The target is a bacterial DNA binding domain-containing protein of the excisionase family.

Target sequence: MTDPTPGPDHPAELLTIGEAAQLLRAPVATLRYWRHLGTGPHSFRLGRRVVYRRDDLHAWIDGQAASGSGVSSGPLDPRLPQ

Starting antibody Fv, with its heavy (HC) and light (LC) chains each numbered sequentially: VH: QVQLQESGPGLVKPSETLSLTCTVSGFSITSGYPHWVRQAPGKGLEWLGVIFSDGEAYYNTPFTSRLTISVDTSKNQFSLKLSSVTAADTAVYYCARLSPTFDMHWGQGTLVTVSS VL: EIVLTQSPDFQSVTPKEKVTITCRASQSVYNFLHWYQQKPDQSPKLLIKHASTLASGIPSRFSGSGSGTDFTLTINSLEAEDAATYYCQQLFSPLSTFGQGTKLEIK

Co-folded model of the target and the binder:
Amino acid sequence: MTDPTPGPDHPAELLTIGEAAQLLRAPVATLRYWRHLGTGPHSFRLGRRVVYRRDDLHAWIDGQAASGSGVSSGPLDPRLPQ
Amino acid sequence: QVQLQESGPGLVKPSETLSLTCTVSGFSITSGYPHWVRQAPGKGLEWLGVIFSDGEAYYNTPFTSRLTISVDTSKNQFSLKLSSVTAADTAVYYCARLSPTFDMHWGQGTLVTVSS
Amino acid sequence: EIVLTQSPDFQSVTPKEKVTITCRASQSVYNFLHWYQQKPDQSPKLLIKHASTLASGIPSRFSGSGSGTDFTLTINSLEAEDAATYYCQQLFSPLSTFGQGTKLEIK
């Protein structure tokens, strides 16, 4: 069993909006804007905090890399062309 | 039947504050995203800003020190205040609403002239 | 700031011709791009949302394509009533922007 305590070698599965912004290299204000519109990476509330799953951030990034295809799977799909 | 209607003075003196109100009918203002856009005579469209139902607003960069957008949910209205106006602020001002399905509905526009 | 550059600035066209207007973004906006038509002394009217989705009530001779940075509005068989100025708008960034506009006139 892996150690449940997060560290550099075991990154957290859930990220705060600030941590997500750092990973995406985008301002927190941009992520808030995307949440208002229902765009950007999937996010949800855990208590009072907005959090992102690391896998959802990576899936959204992968959609960015493929954006020249113009494909979107739905309104909330951050590969985006929504 | 979504309708937006701008109201406010058509003439504003230099250095004063331009103030406009947009009245929304056909649905609650909290179900969409209010925008302001302007167009100087003979020129293109210039986006001014957007406000969300929680009061967070985003302003076009040149306007961040002079522009305030606000919402009055009890009156189903949103407003624009642009301070310290000059002749360069003469334009047709449009209110617009981006729907949750990303349709954009526009008011008729109102000409505001900045002149002494 | 995401700059949208339209081409051409102006085009004089013959009825029934196919017309193509382009919009190029300075960075990817994915499909978060709208097209508008504006006739003199009128409000803009939404033609295309999200790069390619035809807005309600818009004739099928209008179509949109593209994603990322390169977008195209096409009028497949121009009619006289299509003389207008056309704008693209990106809604990807919190700081939305418009293209400079493309004016179409009838020859």
């Amino acid at each position: 069993m892996t150690d449940p305590t997060p560290g550099p070698d075991h990154p957290a599965e859930l990220l705060t909006i600030g941590e997500a912004a750092q990973l995406l290299r985008a301002p927190v204000a941009t992520l808030r804007y995307w949440r208002h519109l229902g765009t950007g990476p999937h996010s949800f509330r855990l208590g009072r905090r907005v959090v992102y799953r690391r896998d959802d951030l990576h899936a959204w990034i992968d959609g960015q890399a493929a954006s020249g295809s113009g494909v979107s799977s739905g309104p909330l799909d951050p590969r985006l062309p929504q | 039947q979504v309708q937006l209607q701008e109201s406010g003075p058509g003439l504003v003196k230099p250095s004063e504050t331009l103030s406009l109100t947009c009245t929304v009918s056909g649905f609650s203002i909290t179900s969409g995203y209010p925008h302001w856009v302007r167009q100087a005579p003979g020129k293109g469209l210039e986006w001014l800003g957007v406000i969300f139902s929680d009061g967070e607003a985003y302003y076009n960069t040149p306007f961040t020190s002079r522009l305030t957008i606000s919402v009055d949910t009890s009156k189903n209205q949103f407003s624009l205040k642009l301070s310290s106006v000059t002749a360069a602020d003469t334009a047709v001002y449009y209110c617009a609403r981006l729907s949750p399905t990303f349709d954009m509905h526009w008011g008729q526009g109102t000409l505001v002239t900045v002149s002494s | 700031e995401i700059v949208l550059t339209q081409s051409p600035d102006f085009q004089s066209v013959t009825p029934k011709e196919k017309v193509t207007i382009t919009c190029r973004a300075s960075q990817s906006v994915y499909n978060f791009l709208h097209w508008y038509q504006q006739k003199p002394d009128q409000s803009p009217k939404l033609l295309i949302k999200h790069a390619s989705t035809l807005a309600s009530g818009i004739p099928s001779r209008f179509s949109g394509s593209g994603s990322g940075t390169d977008f195209t509005l096409t009028i497949n068989s121009l009619e006289a009533e299509d003389a207008a100025t056309y704008y693209c708008q990106q809604l990807f960034s919190p700081l939305s922007t418009f293209g400079q506009g493309t004016k179409l006139e009838i020859k």

All structures, and the effects of all replacements, are inferred by computation and have not been measured.

The first design makes the replacement HC Y58H in the starting Fv, which serves as the initial baseline. This CDR-H2 tyrosine hydrogen-bonds to the backbone of target A29. The replacement is predicted to weaken binding. The variant cannot be placed reliably on the target, so its contacts are unknown, but a smaller, more polar ring may fit this site less well.

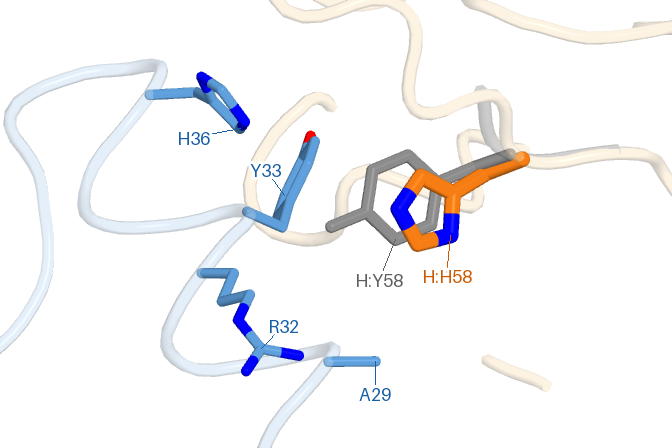
HC Y58H is overlaid on the baseline pose near target A29, R32, Y33 and H36, with the old side chain gray, the new one orange and the target blue. Throughout, dashed lines are the polar contacts of just the one model drawn; the text goes by what most predictions agree on, which may be fewer bonds.

LC F92I alters a CDR-L3 residue that lies against target W34 and hydrogen-bonds to it through its own backbone. After this replacement, the binder is expected to hold the target more loosely than the baseline does. No dependable pose emerges. A branched aliphatic side chain is plausibly a poor substitute for a flat ring beside tryptophan.

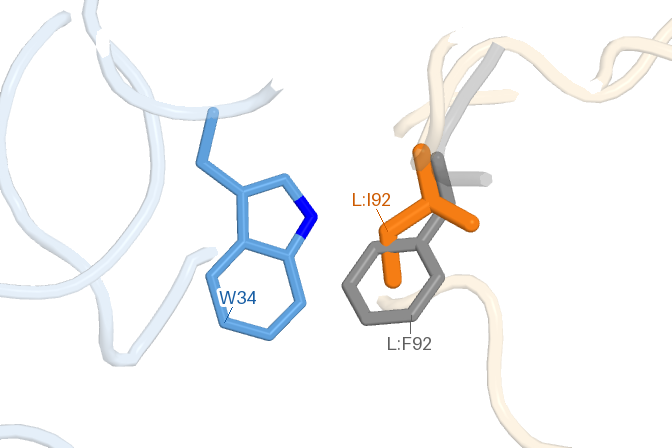
LC F92I is overlaid on the baseline pose beside target W34.

The next design combines LC N31L and F32Y in CDR-L1 with LC S93Y in CDR-L3. LC N31 has no stable contact, LC F32 rests on target T39, and the backbone of LC S93 hydrogen-bonds to target Y33. The variant is predicted to gain affinity, and it becomes the baseline.

In a shifted pose, LC L31 meets target S67, LC Y32 stays on target T39, and LC Y93 only grazes target T30, Y33 and W34. Elsewhere, HC E56 gains packing and a salt bridge with target R32, and LC F92 reaches target W60. The benefit may come from this reseating, and no single replacement can be credited.

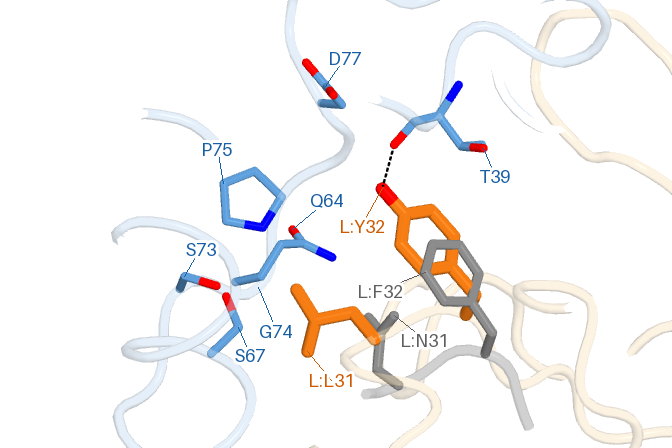
LC F32Y and N31L are shown with nearby target residues, including T39, Q64, S67 and D77.

HC Y58F removes the hydroxyl from a tyrosine that now packs against target A29 and Y33 and hydrogen-bonds to both their backbones. The modelled binder is left better able to bind, and the replacement is carried forward. The pose shifts again, with the ring still against both residues. Ring packing therefore seems to matter more here than the hydrogen bonds.

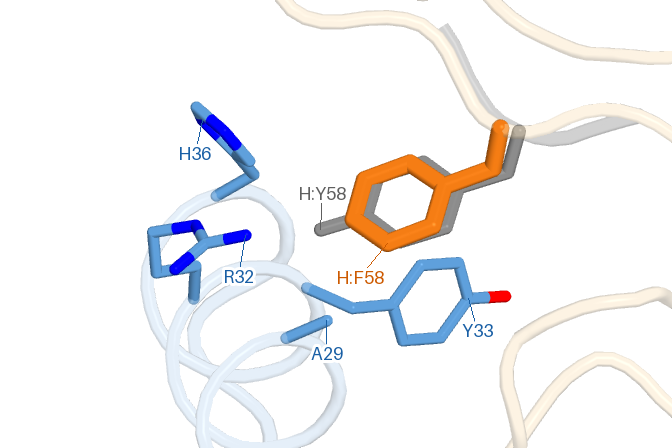
HC Y58F is shown with target A29, R32, Y33 and H36.

HC Y33M replaces a CDR-H1 tyrosine that hydrogen-bonds to the backbone of target H36 and leans on target L37. The computed verdict is strongly detrimental. Methionine still touches target L37, but the hydrogen bond is gone, as is the packing of LC Y93 on target W34. A rigid ring with a hydroxyl at its tip probably anchors the binder in a way that hydrophobic contact alone cannot.

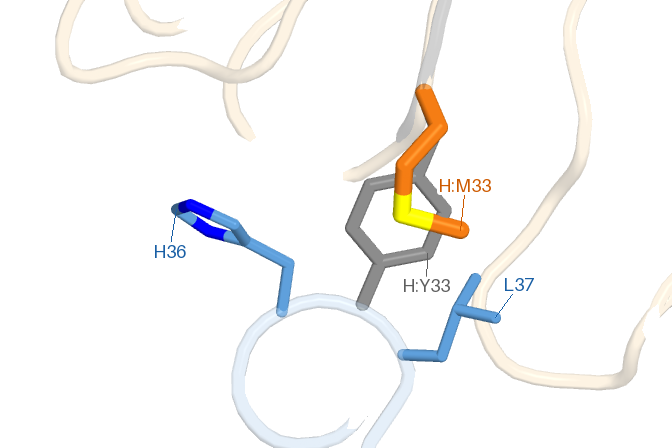
HC Y33M is shown in the variant's pose with target H36 and L37.

HC F102M is paired with LC F92E. HC F102, in CDR-H3, covers target L37 and T39, while LC F92 lies against target W34 and W60. The predicted result is a large loss of affinity. The complex cannot be modelled with confidence. Placing a charge against two tryptophans is likely to be costly, although that effect cannot be separated from the loss of the HC ring.

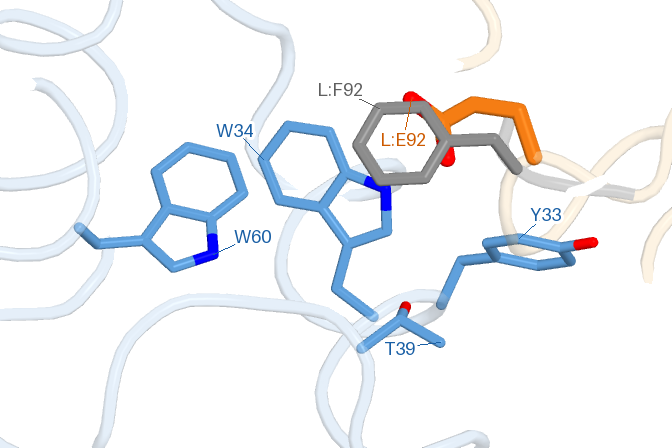
LC F92E is overlaid on the baseline pose near target Y33, W34, T39 and W60.

HC Y33R with LC F92Y changes both the tyrosine at target H36 and L37 and the phenylalanine at target W34 and W60. The pair is predicted to weaken binding greatly, and it yields no reliable pose. Each replacement brings more polarity to a largely hydrophobic contact, so either or both could be responsible.

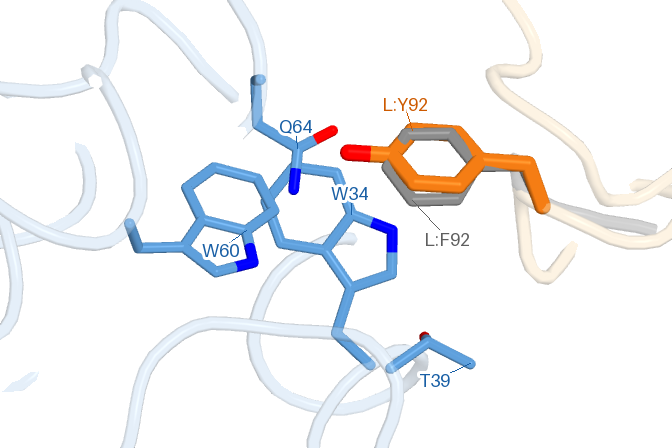
LC F92Y is overlaid on the baseline pose near target W34, T39, W60 and Q64.

LC F92W, made alone, enlarges the ring that sits against target W34 and W60. With this replacement, the binder is expected to hold on far more loosely than the baseline does. The tryptophan keeps both contacts and the backbone hydrogen bond, while neighbouring LC Y93 loses its packing on target W34. The extra bulk may disturb CDR-L3, but the contacts do not explain so large an effect.

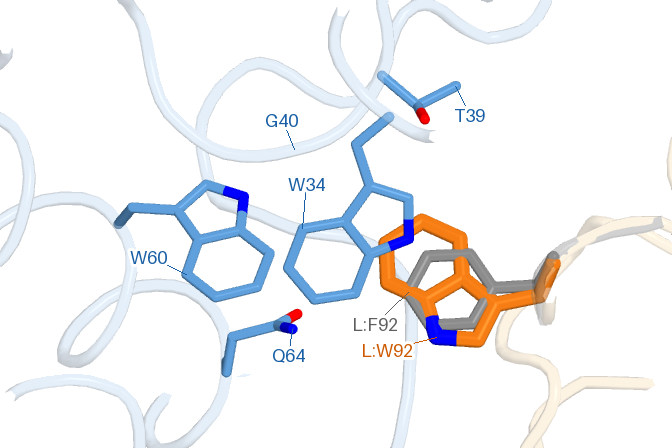
LC F92W is shown in the variant's pose with target W34, T39, G40, W60 and Q64.

HC Y33V and HC F102V replace two rings that flank target L37, the first also bonding to target H36 and the second touching target T39. The variant is predicted to lose much of its affinity. Its placement is uncertain, but valine is probably too short to fill the space of a ring, and its side chain cannot hydrogen-bond.

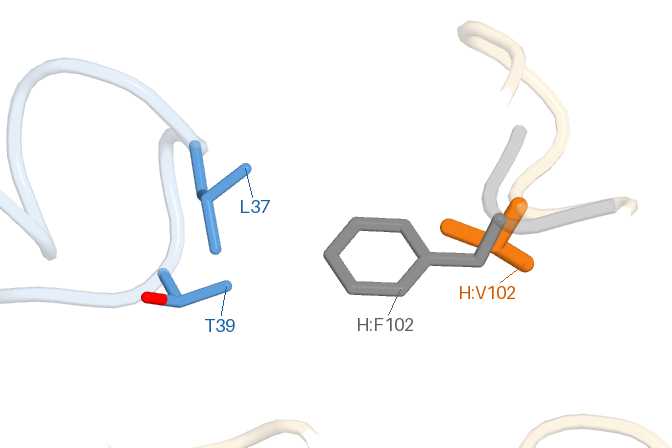
HC F102V is overlaid on the baseline pose beside target L37 and T39.

Another design joins HC D54A to HC F102Q. The CDR-H2 aspartate just brushes target H36, and the phenylalanine covers target L37 and T39. The prediction leaves this binder much less able to bind. The pose moves, and neither new residue keeps a stable contact. Loss of the hydrophobic ring is the likelier cause, though the design does not isolate it.

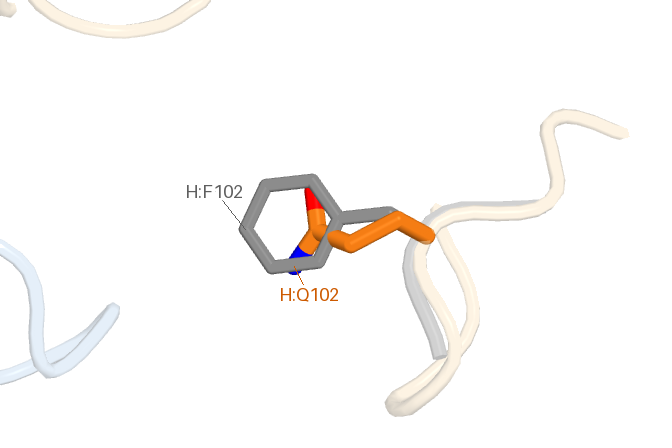
HC F102Q is shown in the variant's pose, with no target residue near enough to draw.

LC Y30R and LC H50F alter CDR-L1 and CDR-L2. The tyrosine rests on target Q64, and the histidine has no consistent partner. The computed verdict is beneficial, and both replacements enter the baseline.

LC R30 lies along target W60, Q64 and S67, hydrogen-bonding to Q64 and to the backbone of W60. LC F50 settles against target R79, L80 and P81. In addition, LC L31 meets target L80 and P81, and the backbone of HC P100 hydrogen-bonds to target R79. Arginine offers reach and hydrogen-bond donors to the helix, while phenylalanine offers a nonpolar face to the loop. Both plausibly contribute.

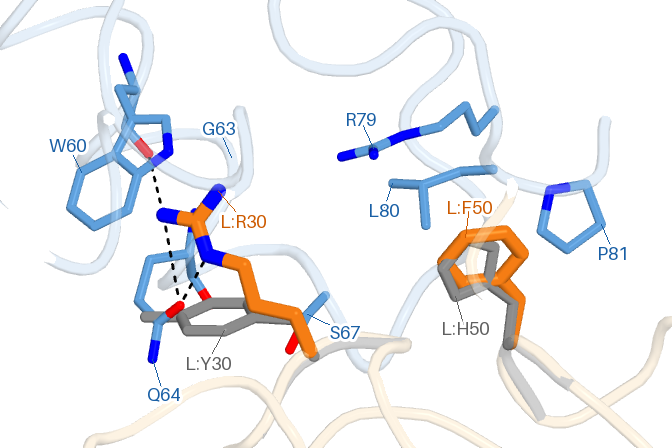
LC Y30R and H50F are shown in the variant's pose with target residues including W60, Q64, S67, R79, L80 and P81.

HC F58Y is next combined with LC S28T and LC Y32W. In the baseline, HC F58 contacts target A29 and Y33, and LC S28 in CDR-L1 hydrogen-bonds to target Q64. LC Y32 touches target T39, D77 and L80, with a hydrogen bond to D77. Predicted affinity falls sharply.

HC Y58 regains its bonds to the target backbone, but LC T28 merely touches target Q64, and LC W32 lies on target L37, T39 and L80 without the D77 bond. CDR-H3 also loses its contacts with target T39 and R79. The lost LC hydrogen bonds, or crowding by the larger ring, may be responsible.

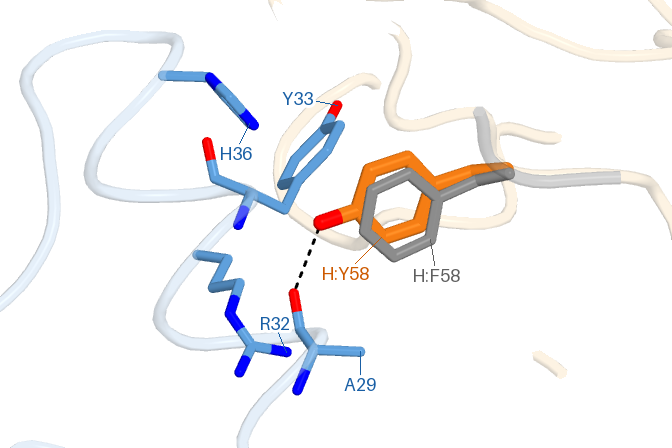
HC F58Y, one of this design's three replacements, is shown with target A29, R32, Y33 and H36.

LC R30G removes the side chain that runs along target W60, Q64 and S67. This is predicted to weaken binding. Glycine makes no lasting contact, HC P100 and F102 let go of target R79, and LC L31 leaves target L80. The arginine thus appears both to grip the helix and to steady contacts with the nearby loop, although the flexibility of glycine could also play a part.

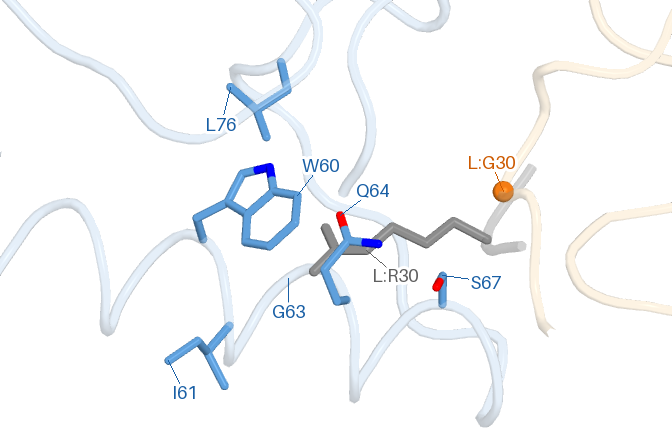
LC R30G is shown with target W60, I61, G63, Q64, S67 and L76.

HC F58Y is now made alone, on the ring that contacts target A29 and Y33. Afterwards, the binder is expected to hold the target about as tightly as the baseline does, and the baseline keeps HC F58. The two hydrogen bonds to the target backbone return without evident benefit, perhaps because they only repay the cost of taking the hydroxyl out of water. The contacts do not show why phenylalanine is favored in the earlier background. This result also points to the LC replacements as the source of the loss in the design with LC S28T and Y32W.

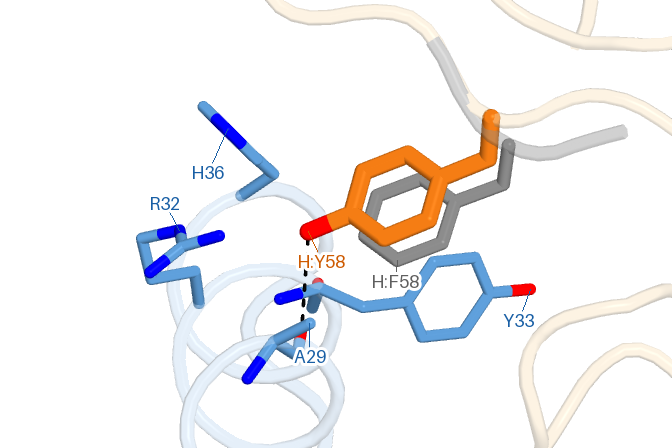
HC F58Y alone is shown with target A29, R32, Y33 and H36.

HC E56D and A57T in CDR-H2 come together with LC Y93S. HC E56 packs against target R32, forms a salt bridge with it and hydrogen-bonds to target H36. HC A57 has no regular contact, and LC Y93 rests on target W34. The variant is predicted to lose affinity.

The shorter HC D56 keeps both polar interactions but not the packing, and HC T57 finds no partner. LC S93 trades contact with target W34 for a backbone hydrogen bond to target Y33, and LC L31 loses target P81. Several small losses of packing may add up.

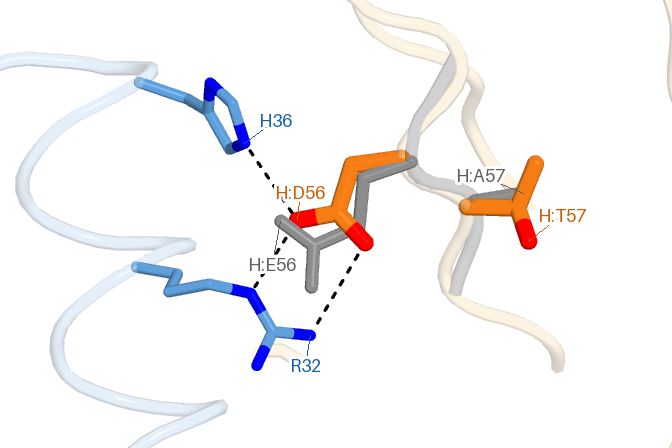
HC E56D and A57T are shown with target R32 and H36.

HC Y33L, HC F102M and LC Y93S replace three aromatic residues. The first contacts target H36 and L37, the second target L37, T39 and R79, and the third target W34. The modelled binder is left far less able to bind, and no trustworthy pose is found. Leucine and methionine are both hydrophobic, which hints that shape also matters, but the three effects cannot be separated.

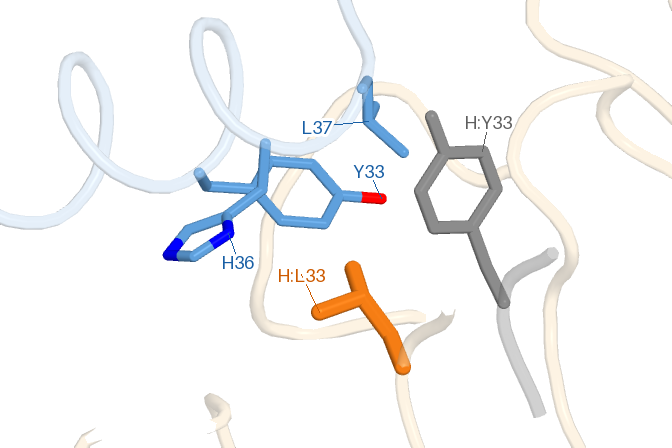
HC Y33L is shown with target Y33, H36 and L37.

HC Y33H and LC Y32Q put other polar residues in place of two tyrosines, which hydrogen-bond to the backbone of target H36 and to target D77, respectively. The computed verdict is severely detrimental. HC H33 keeps only its packing on target L37, and LC Q32 only that on target T39. Contacts elsewhere with target R79 and L80 also disappear. Both new side chains can form hydrogen bonds, but they are probably too short to reach these partners.

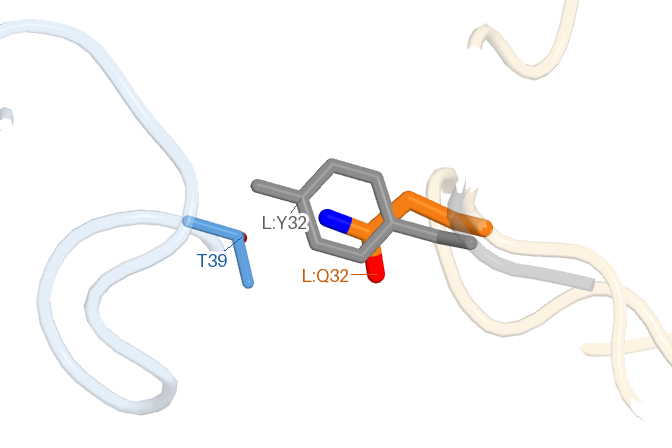
LC Y32Q is shown in the variant's pose beside target T39.

The best design overall carries HC Y58F together with LC Y30R, N31L, F32Y, H50F and S93Y. It is predicted to bind far better than the starting Fv, and its interface is modelled with confidence.

Final sequence: VH: QVQLQESGPGLVKPSETLSLTCTVSGFSITSGYPHWVRQAPGKGLEWLGVIFSDGEAFYNTPFTSRLTISVDTSKNQFSLKLSSVTAADTAVYYCARLSPTFDMHWGQGTLVTVSS VL: EIVLTQSPDFQSVTPKEKVTITCRASQSVRLYLHWYQQKPDQSPKLLIKFASTLASGIPSRFSGSGSGTDFTLTINSLEAEDAATYYCQQLFYPLSTFGQGTKLEIK

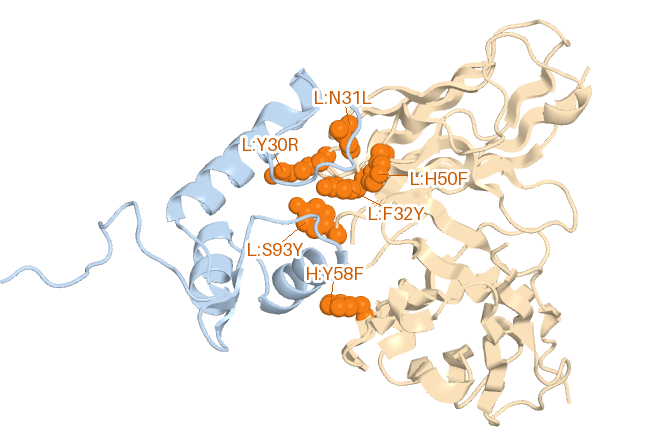
The whole final complex is shown with the target pale blue, the binder pale orange and the side chains that differ from the start as orange spheres.

Against this target, the predictions favor aromatic side chains of well-matched size around the stretch from target A29 to T39. They favor tyrosine at HC 33, where it reaches the backbone of target H36, and phenylalanine at LC 92, against target W34 and W60. Phenylalanine also seems preferred at HC 102, although it is only ever replaced alongside other residues. HC 58 accepts phenylalanine or tyrosine in the final background. HC F52, LC L91 and LC P94 contact the same helix but are untested.

Around this core, the predictions favor long polar side chains that both pack and bond: arginine at LC 30 for target W60 and Q64 and, less certainly, glutamate at HC 56 for target R32 and tyrosine at LC 32 for target D77. Nonpolar LC L31 and F50 against target L80 and P81, and LC Y93 against target W34, are supported only as parts of combinations. The predictions disfavor methionine at HC 33, histidine at HC 58, glycine at LC 30, either isoleucine or tryptophan at LC 92, and any of the tested combinations that strip rings from the core.